Student: Which surface of the target, a DUF4303 domain-containing protein from Bacteroidota, does this minibinder cover?

Target: MVYILLNYWEDNNFLKALEHTKAENMTEKNKFIESSYHKFKNAITEINDDATKDIYAVSFWYFEEDDDLRFPTILVSYNTNANYKEQILKASNNKEAKWNYAYWLQDFIGQIGGREDELLKNWFKSTPYFYSENENEKMFENNEIFEKIIEQGSEFCEDFIEEIILLTKRLFSEKVILNKFGKNIPILVHELEYGDGSTDLTLNSNPKGVADEFIEWVQNPRQIL

Starting binder: MDSKKEYKKAKKALLLVRRFMEEGISKGNPKPFENFHEEIGLTDEEFELMLKRYPSRLRYRLDEYMEEVDSYGSDDDAKKWFKALYEISEKLK

Predicted complex (target, then binder):
């Protein structure tokens, strides 16, 4: 009887703790998501109207600032047909000049996340993946802390990336892209490297068919290798 | 091994290599490159996953650190280490 009652009491306190952690996470996460949507939308809608006719794709470049898993980041830019044609002379072929980010303008028009994003920091702190600045400073002195940081920081970054996919879908579904450019142009959601499986972020975030030219180029370069 | 585990191993390796470069700049590490990843505690698998996953990222970091080393007149042994790592990254292009 006493053992059963103690277990019930402990189970109830555990459930309450889980509910508080889940509720806090969703609140801070939602603040970040809504703020980030407006940042993306403003970055796109504020592009000079004269430039929009020549823009054929937008870039959401993902990286972790300073390789720090607490600071996943998106930088927003675009590329133009004018720049693509200029870069053809430098690239190995037309598709590379068009779709390899190395040849793009990289005139950044917006950012979400990164070291200075306070809403990102509040979201991270509210997650079960949180680790302290002190742990981060000691990661190279203690292998258990290092492995914890890699595990938990990577899970946070995956959650961030999933939200970027959803925010990109929302930009299309709320017609932000259609209204600005007169058609749905692709938003590339990408890292610097285009390794195997690297196109999944773009595939899962764009309307069917919109990013096919980019995806095809990445998966099947000049020759099937 | 699933793609998440490979990603985490590659990221671990990238962070350790970055730390080693930063310490090499400040201390002039004389260690020979032949056993580089073993000296910093990486398995062969982790090192190879990093080289496969982050070839451009690794090069960017090497270029940044080589510029810094040249600017401050750092120890010749540190320059040898960074040059050897840079040559490895070239082979992965």
């Amino acid at each position: 009887m006493v053992y059963i009652l103690l277990n019930y009491w402990e189970d109830n306190n555990f459930l309450k703790a889980l509910e508080h952690t889940k509720a806090e996470n969703m609140t801070e996460k939602n603040k970040f998501i809504e703020s980030s949507y407006h940042k993306f939308k403003n970055a796109i809608t504020e592009i000079n109207d004269d430039a929009t006719k020549d823009i054929y794709a937008v870039s959401f470049w993902y990286f972790e600032e300073d390789d720090d898993l607490r600071f996943p980041t998106i930088l927003v830019s675009y590329n133009t047909n004018a720049n693509y044609k200029e870069q053809i002379l430098k690239a190995s072929n037309n598709k590379e000049a068009k779709w390899n980010y190395a040849y793009w303008l990289q005139d950044f028009i917006g950012q979400i996340g990164g070291r200075e994003d306070e809403l990102l920091k509040n979201w991270f702190k509210s997650t079960p993946y949180f680790y302290s600045e002190n742990e981060n400073e000691k990661m190279f002195e203690n292998n258990e802390i290092f492995e914890k940081i890699i595990e938990q920081g990577s899970e946070f970054c995956e959650d961030f990336i999933e939200e970027i996919i959803l925010l990109t879908k929302r930009l299309f579904s709320e017609k932000v892209i259609l209204n600005k450019f007169g058609k749905n142009i692709p938003i590339l959601v990408h890292e610097l490297e285009y390794g195997d499986g690297s196109t999944d972020l773009t595939l899962n975030s764009n309307p069917k068919g919109v990013a096919d030219e980019f995806i095809e180029w990445v998966q099947n370069p000049r020759q099937i290798l | 091994m699933d793609s998440k585990k490979e990603y985490k191993k590659a990221k671990k390796a990238l962070l350790l290599v970055r730390r080693f470069m930063e310490e090499g700049i400040s201390k002039g590490n004389p260690k020979p490159f032949e056993n580089f990843h073993e000296e910093i505690g990486l398995t062969d698998e982790e090192f190879e996953l990093m080289l496969k996953r982050y070839p451009s990222r690794l090069r960017y970091r090497l270029d940044e650190y080589m510029e810094e080393v040249d600017s401050y007149g750092s120890d010749d042994d540190a320059k040898k280490w960074f040059k050897a790592l840079y040559e490895i990254s070239e082979k992965l292009k």

Tutor: A largely acidic one. Binder helix 1 lies along the target's helices, including hydrophobic Phe140 and Phe146, and reaches the loop carrying Asp67. Binder helix 4 meets that loop and another at target Glu193. All structures and outcomes here are computed predictions, not measurements. Each variant is built on the best design so far, the reference.

Student: What does R19H do in binder helix 1?

Tutor: It ranks higher and becomes the reference. Histidine rests against target Phe140, as arginine does. A compact ring may suit that aromatic neighbour better than a long, flexible chain.

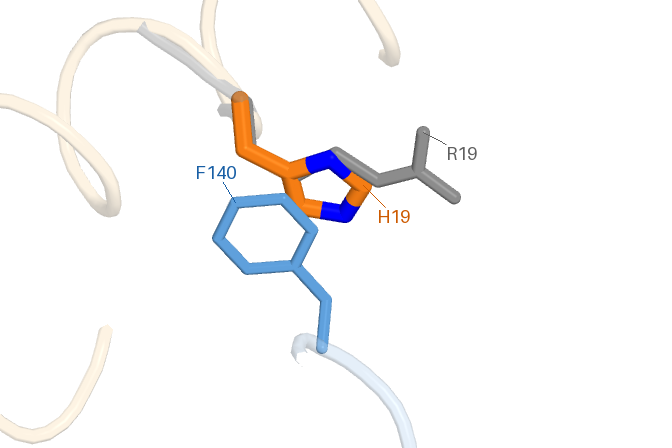
R19H beside target Phe140, with the old side chain gray, the new one orange and target residues blue. In every panel, a dashed line is a polar contact in that particular model; the text follows the consensus of the predictions, so the two can differ.

Student: And L14F with S56N?

Tutor: The modelled interface improves, and both are kept. Position 14 still contacts target Asp67. In helix 4, Asn56 retains serine's contacts and adds a hydrogen bond to the backbone of target Leu192. That may explain the gain, though neither change is tested alone.

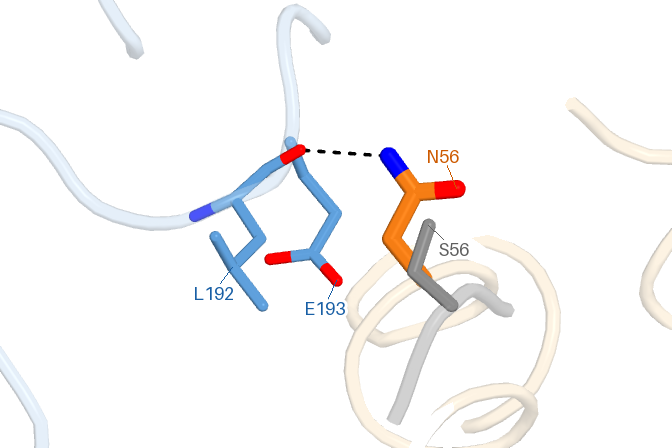
S56N with target Leu192 and Glu193.

Student: What about H19R, R53K, Y54H and R57K?

Tutor: The variant ranks far lower, with no reliable binding pose. It undoes the histidine change and replaces binder Arg57, which contacts target Phe63, Asp67 and Glu193 in the reference. Either could contribute.

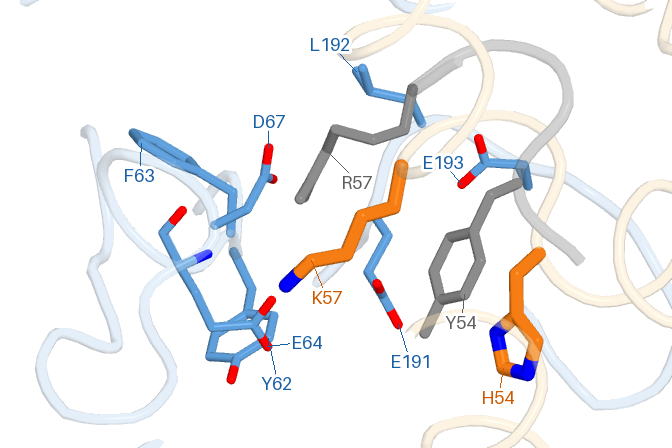
R57K and Y54H overlaid on the reference pose, near target Phe63, Asp67 and Glu193.

Student: How do K11A, K12Y, L15M and Y54N fare?

Tutor: They are predicted to be strongly deleterious together, and the binder cannot be placed with confidence. The two lysines form salt bridges with target Glu64 and Glu147 in the reference, so losing their charges is a plausible cause.

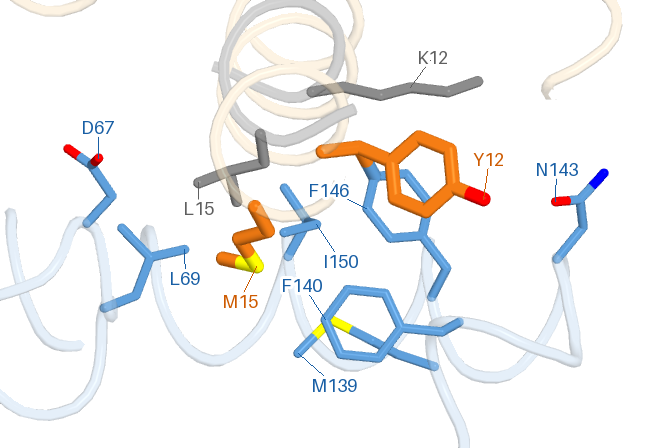
K12Y and L15M near target Asp67, Phe140, Phe146 and Ile150.

Student: And K11R, P55R and R57K?

Tutor: The modelled interface deteriorates. Arg11 adds a hydrogen bond to target Ser154, but Arg55 only grazes target Glu193. Lys57 keeps the salt bridge to target Asp67 while losing Phe63 and Glu193, suggesting that helix 4 sits less well.

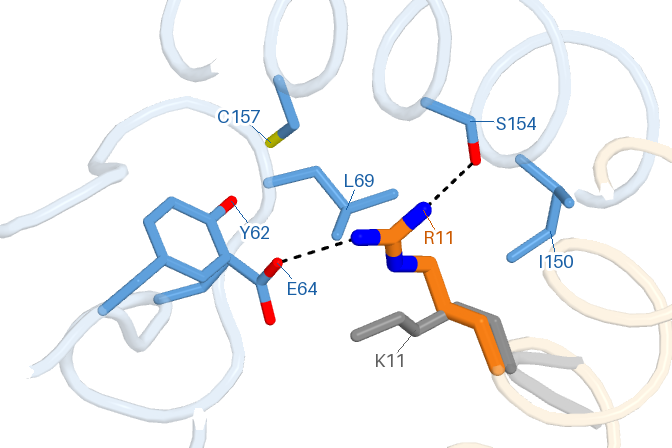
K11R among target Glu64, Leu69 and Ser154.

Student: What if K11R comes with L15I and R53K?

Tutor: That ranks higher, and all three carry forward. Arg11 bridges target Glu64 and Glu158, as its broad charged group allows. Ile15 trades target Phe146 for Leu69 and Phe140, while Lys53 stays peripheral. The credit cannot be divided.

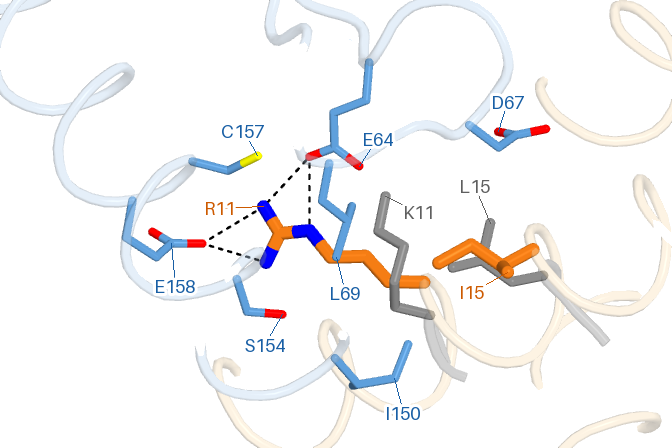
K11R and L15I with target Glu64, Asp67, Leu69 and Glu158.

Student: What happens with Y7R and Y60H?

Tutor: The pair is predicted to be neutral, so the reference stays. Position 7 swaps a hydrogen bond to target Glu191 for a salt bridge with Glu158, perhaps an even trade. His60, like tyrosine, lies against target Trp61 and Leu192.

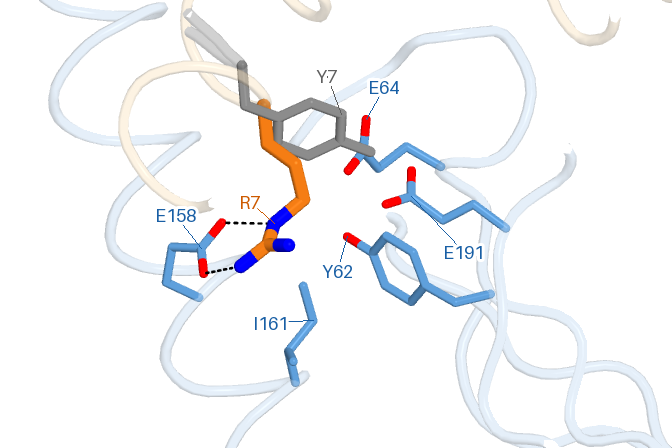
Y7R near target Glu158, Ile161 and Glu191.

Student: And Y60H with M1K, D2E and F33S?

Tutor: The modelled interface improves, giving a new reference. His60 keeps the same neighbours, and the three loop positions make no lasting contact with the target, so the contacts leave this gain unexplained.

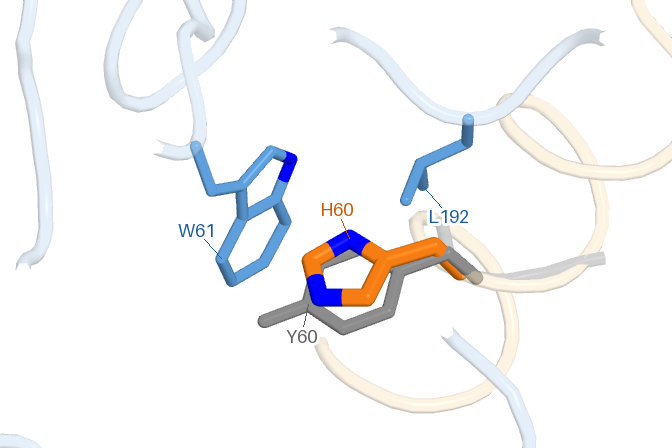
Y60H beside target Trp61 and Leu192.

Student: What about I15H, K53N and N56T?

Tutor: This variant ranks far lower and has no dependable pose. Polar histidine may fit poorly between target Leu69 and Phe140, and threonine may miss asparagine's hydrogen bond to target Leu192.

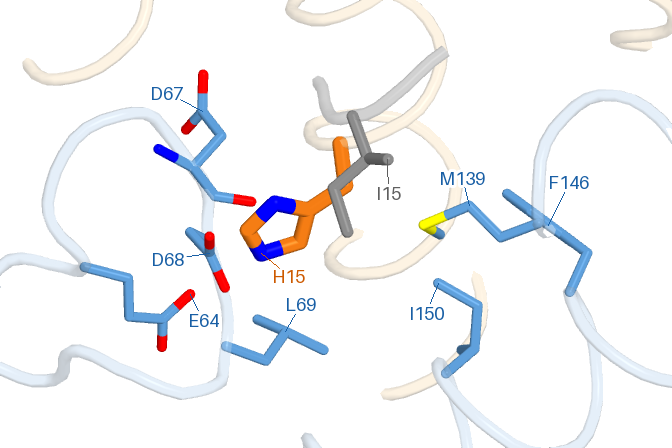
I15H overlaid on the reference pose, near target Asp67, Leu69 and Phe146.

Student: What does P55R do alone?

Tutor: It is predicted to be deleterious. Both residues merely brush target Glu193, so the added charge gains no salt bridge, and binder Arg11 loses its bridge to target Glu158. Proline may help shape the start of helix 4.

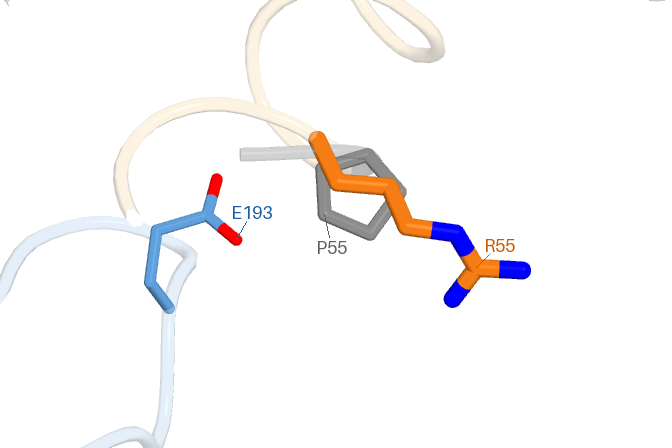
P55R beside target Glu193.

Student: And N56Y with H60V?

Tutor: The modelled interface deteriorates sharply. Tyr56 keeps contact with target Glu193 but loses the hydrogen bond to Leu192. The smaller Val60 loses target Trp61 and scarcely reaches Leu192. Together they appear to loosen helix 4.

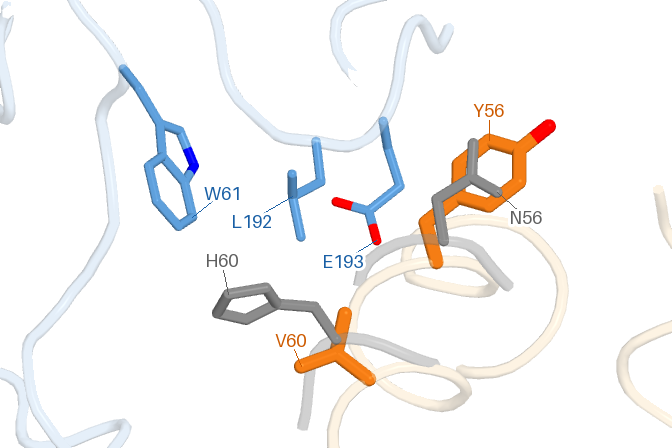
N56Y and H60V with target Trp61, Leu192 and Glu193.

Student: How about K8R and F20Y?

Tutor: They rank about level with the reference and are not kept. Arg8 adds salt bridges to target Glu155 and Glu158, and Tyr20 hydrogen-bonds to the backbone of target Phe140. However, position 8 leaves target Ile150 and binder Arg11 loses target Glu158, which may cancel the gains.

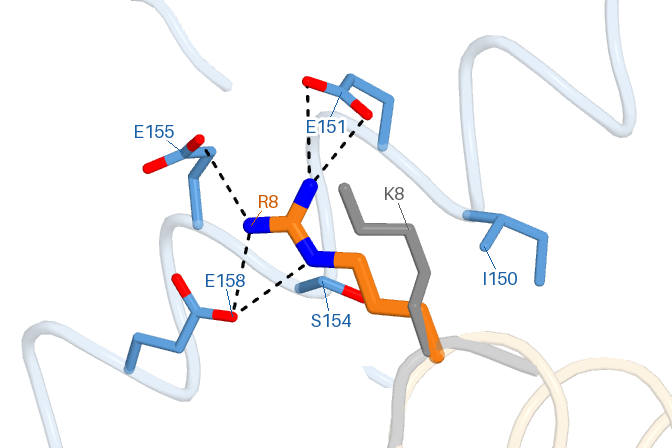
K8R among target Ile150, Glu151, Glu155 and Glu158.

Student: What follows from L16I, F20H and R57I?

Tutor: A far lower ranking, with no trustworthy pose. Isoleucine cannot reproduce the salt bridge from binder Arg57 to target Asp67, and the other changes alter two residues resting on target Phe140. Either site could be responsible.

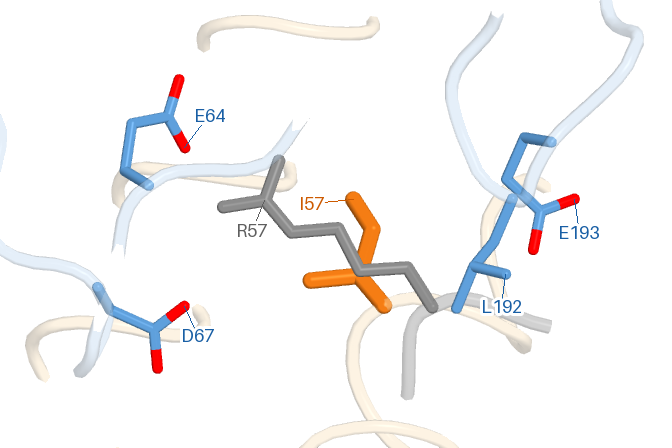
R57I near target Glu64, Asp67 and Glu193.

Student: And H19M by itself?

Tutor: It ranks lower, although methionine still touches target Phe140. Histidine outranks both arginine and methionine here, which suggests a preference for its ring over a flexible chain.

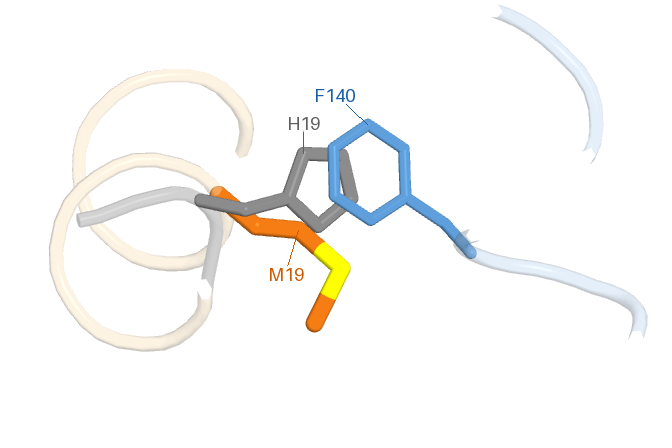
H19M beside target Phe140.

Student: What about F14S, Y54K and R61Y?

Tutor: The combination is predicted to be strongly deleterious. Ser14 stays marginal and Lys54 gains a salt bridge with target Glu191. Tyr61, however, loses arginine's bonds to target Asp67 and the Glu64 backbone, a likely contributor.

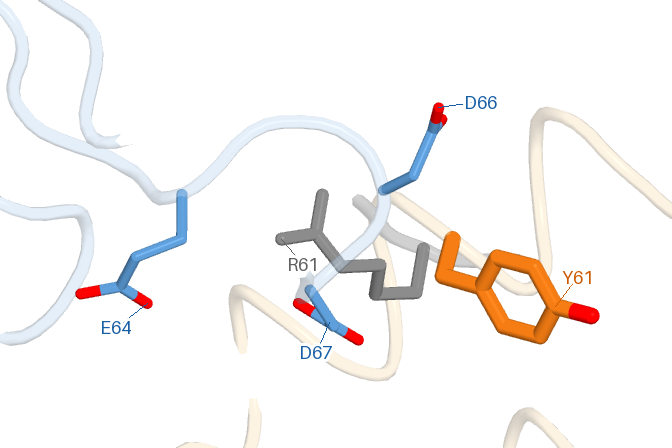
R61Y with target Glu64, Asp66 and Asp67.

Student: How do K8Y, K12R and K53R compare?

Tutor: The modelled interface deteriorates. Tyr8 and Arg12 gain hydrogen bonds to target Glu155 and Asn143, respectively, but position 8 gives up its salt bridge with target Glu151. Charge may matter more beside this acidic helix.

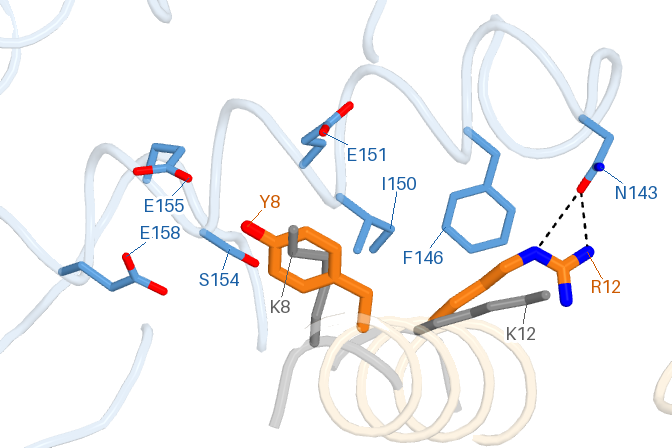
K8Y and K12R near target Asn143, Phe146, Glu151 and Glu155.

Student: And R11H, L16Y, P55K and R57K?

Tutor: They rank far lower. His11 keeps only target Leu69, losing the salt bridges to Glu64 and Glu158. Lys57 switches from target Asp67 to Glu64, while positions 16 and 55 keep their neighbours. The disrupted charge pairs probably contribute.

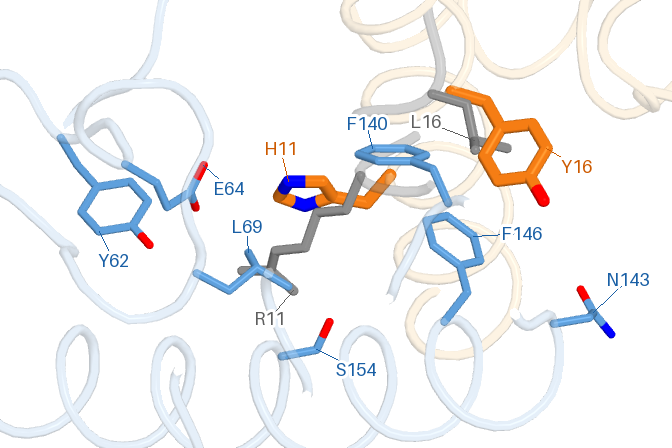
R11H and L16Y with target Glu64, Leu69, Phe140 and Phe146.

Student: What do S3T, Y7R and A78G do?

Tutor: They are predicted to be beneficial and are kept. Arg7 again leaves target Glu191 for a salt bridge with Glu158, while Thr3 and Gly78 have no stable target contact. Since Y7R also appears in a neutral variant, the cause is uncertain.

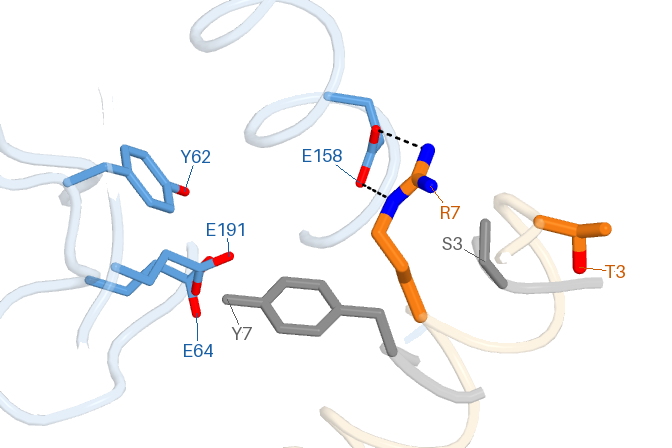
Y7R and S3T with target Glu158 and Glu191.

Student: Which design is best overall?

Tutor: That variant, which ranks far higher than the start and has a confidently predicted interface. It carries M1K, D2E, S3T, Y7R, K11R, L14F, L15I, R19H, F33S, R53K, S56N, Y60H and A78G.

Final binder: KETKKERKKARKAFILVRHFMEEGISKGNPKPSENFHEEIGLTDEEFELMLKKYPNRLRHRLDEYMEEVDSYGSDDDGKKWFKALYEISEKLK

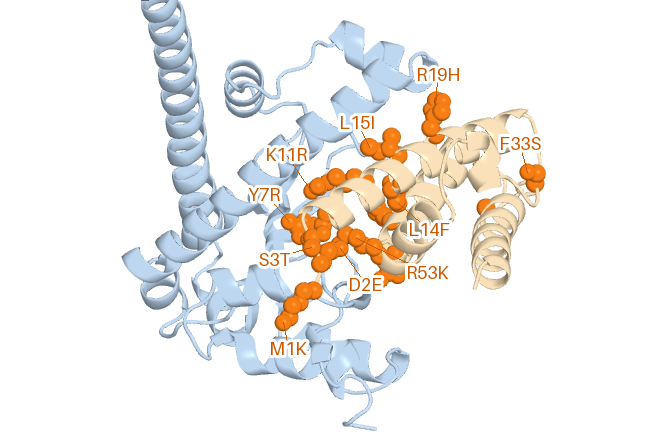
The final complex, with the target pale blue, the binder pale orange and side chains that differ from the start as orange spheres.

Student: So what does this target want from a binder?

Tutor: The predictions favor positive side chains along binder helix 1: Arg7, Lys8, Arg11 and Lys12 facing the target's glutamates, and Arg18 at target Asp66 and Asp67. Around target Phe140, they favor hydrophobic Ile15 and Leu16, plus the ring of His19.

In binder helix 4, they favor Pro55, Asn56 for bonding to the target backbone, a ring at position 60 against target Trp61, and Arg57 and Arg61 at target Asp67.

They argue against removing the charge at binder positions 8, 11, 57 or 61, and even against lysine at 57, although that evidence comes from combined changes. Extra positive charge is not enough by itself, since arginine ranks below histidine at 19 and below proline at 55.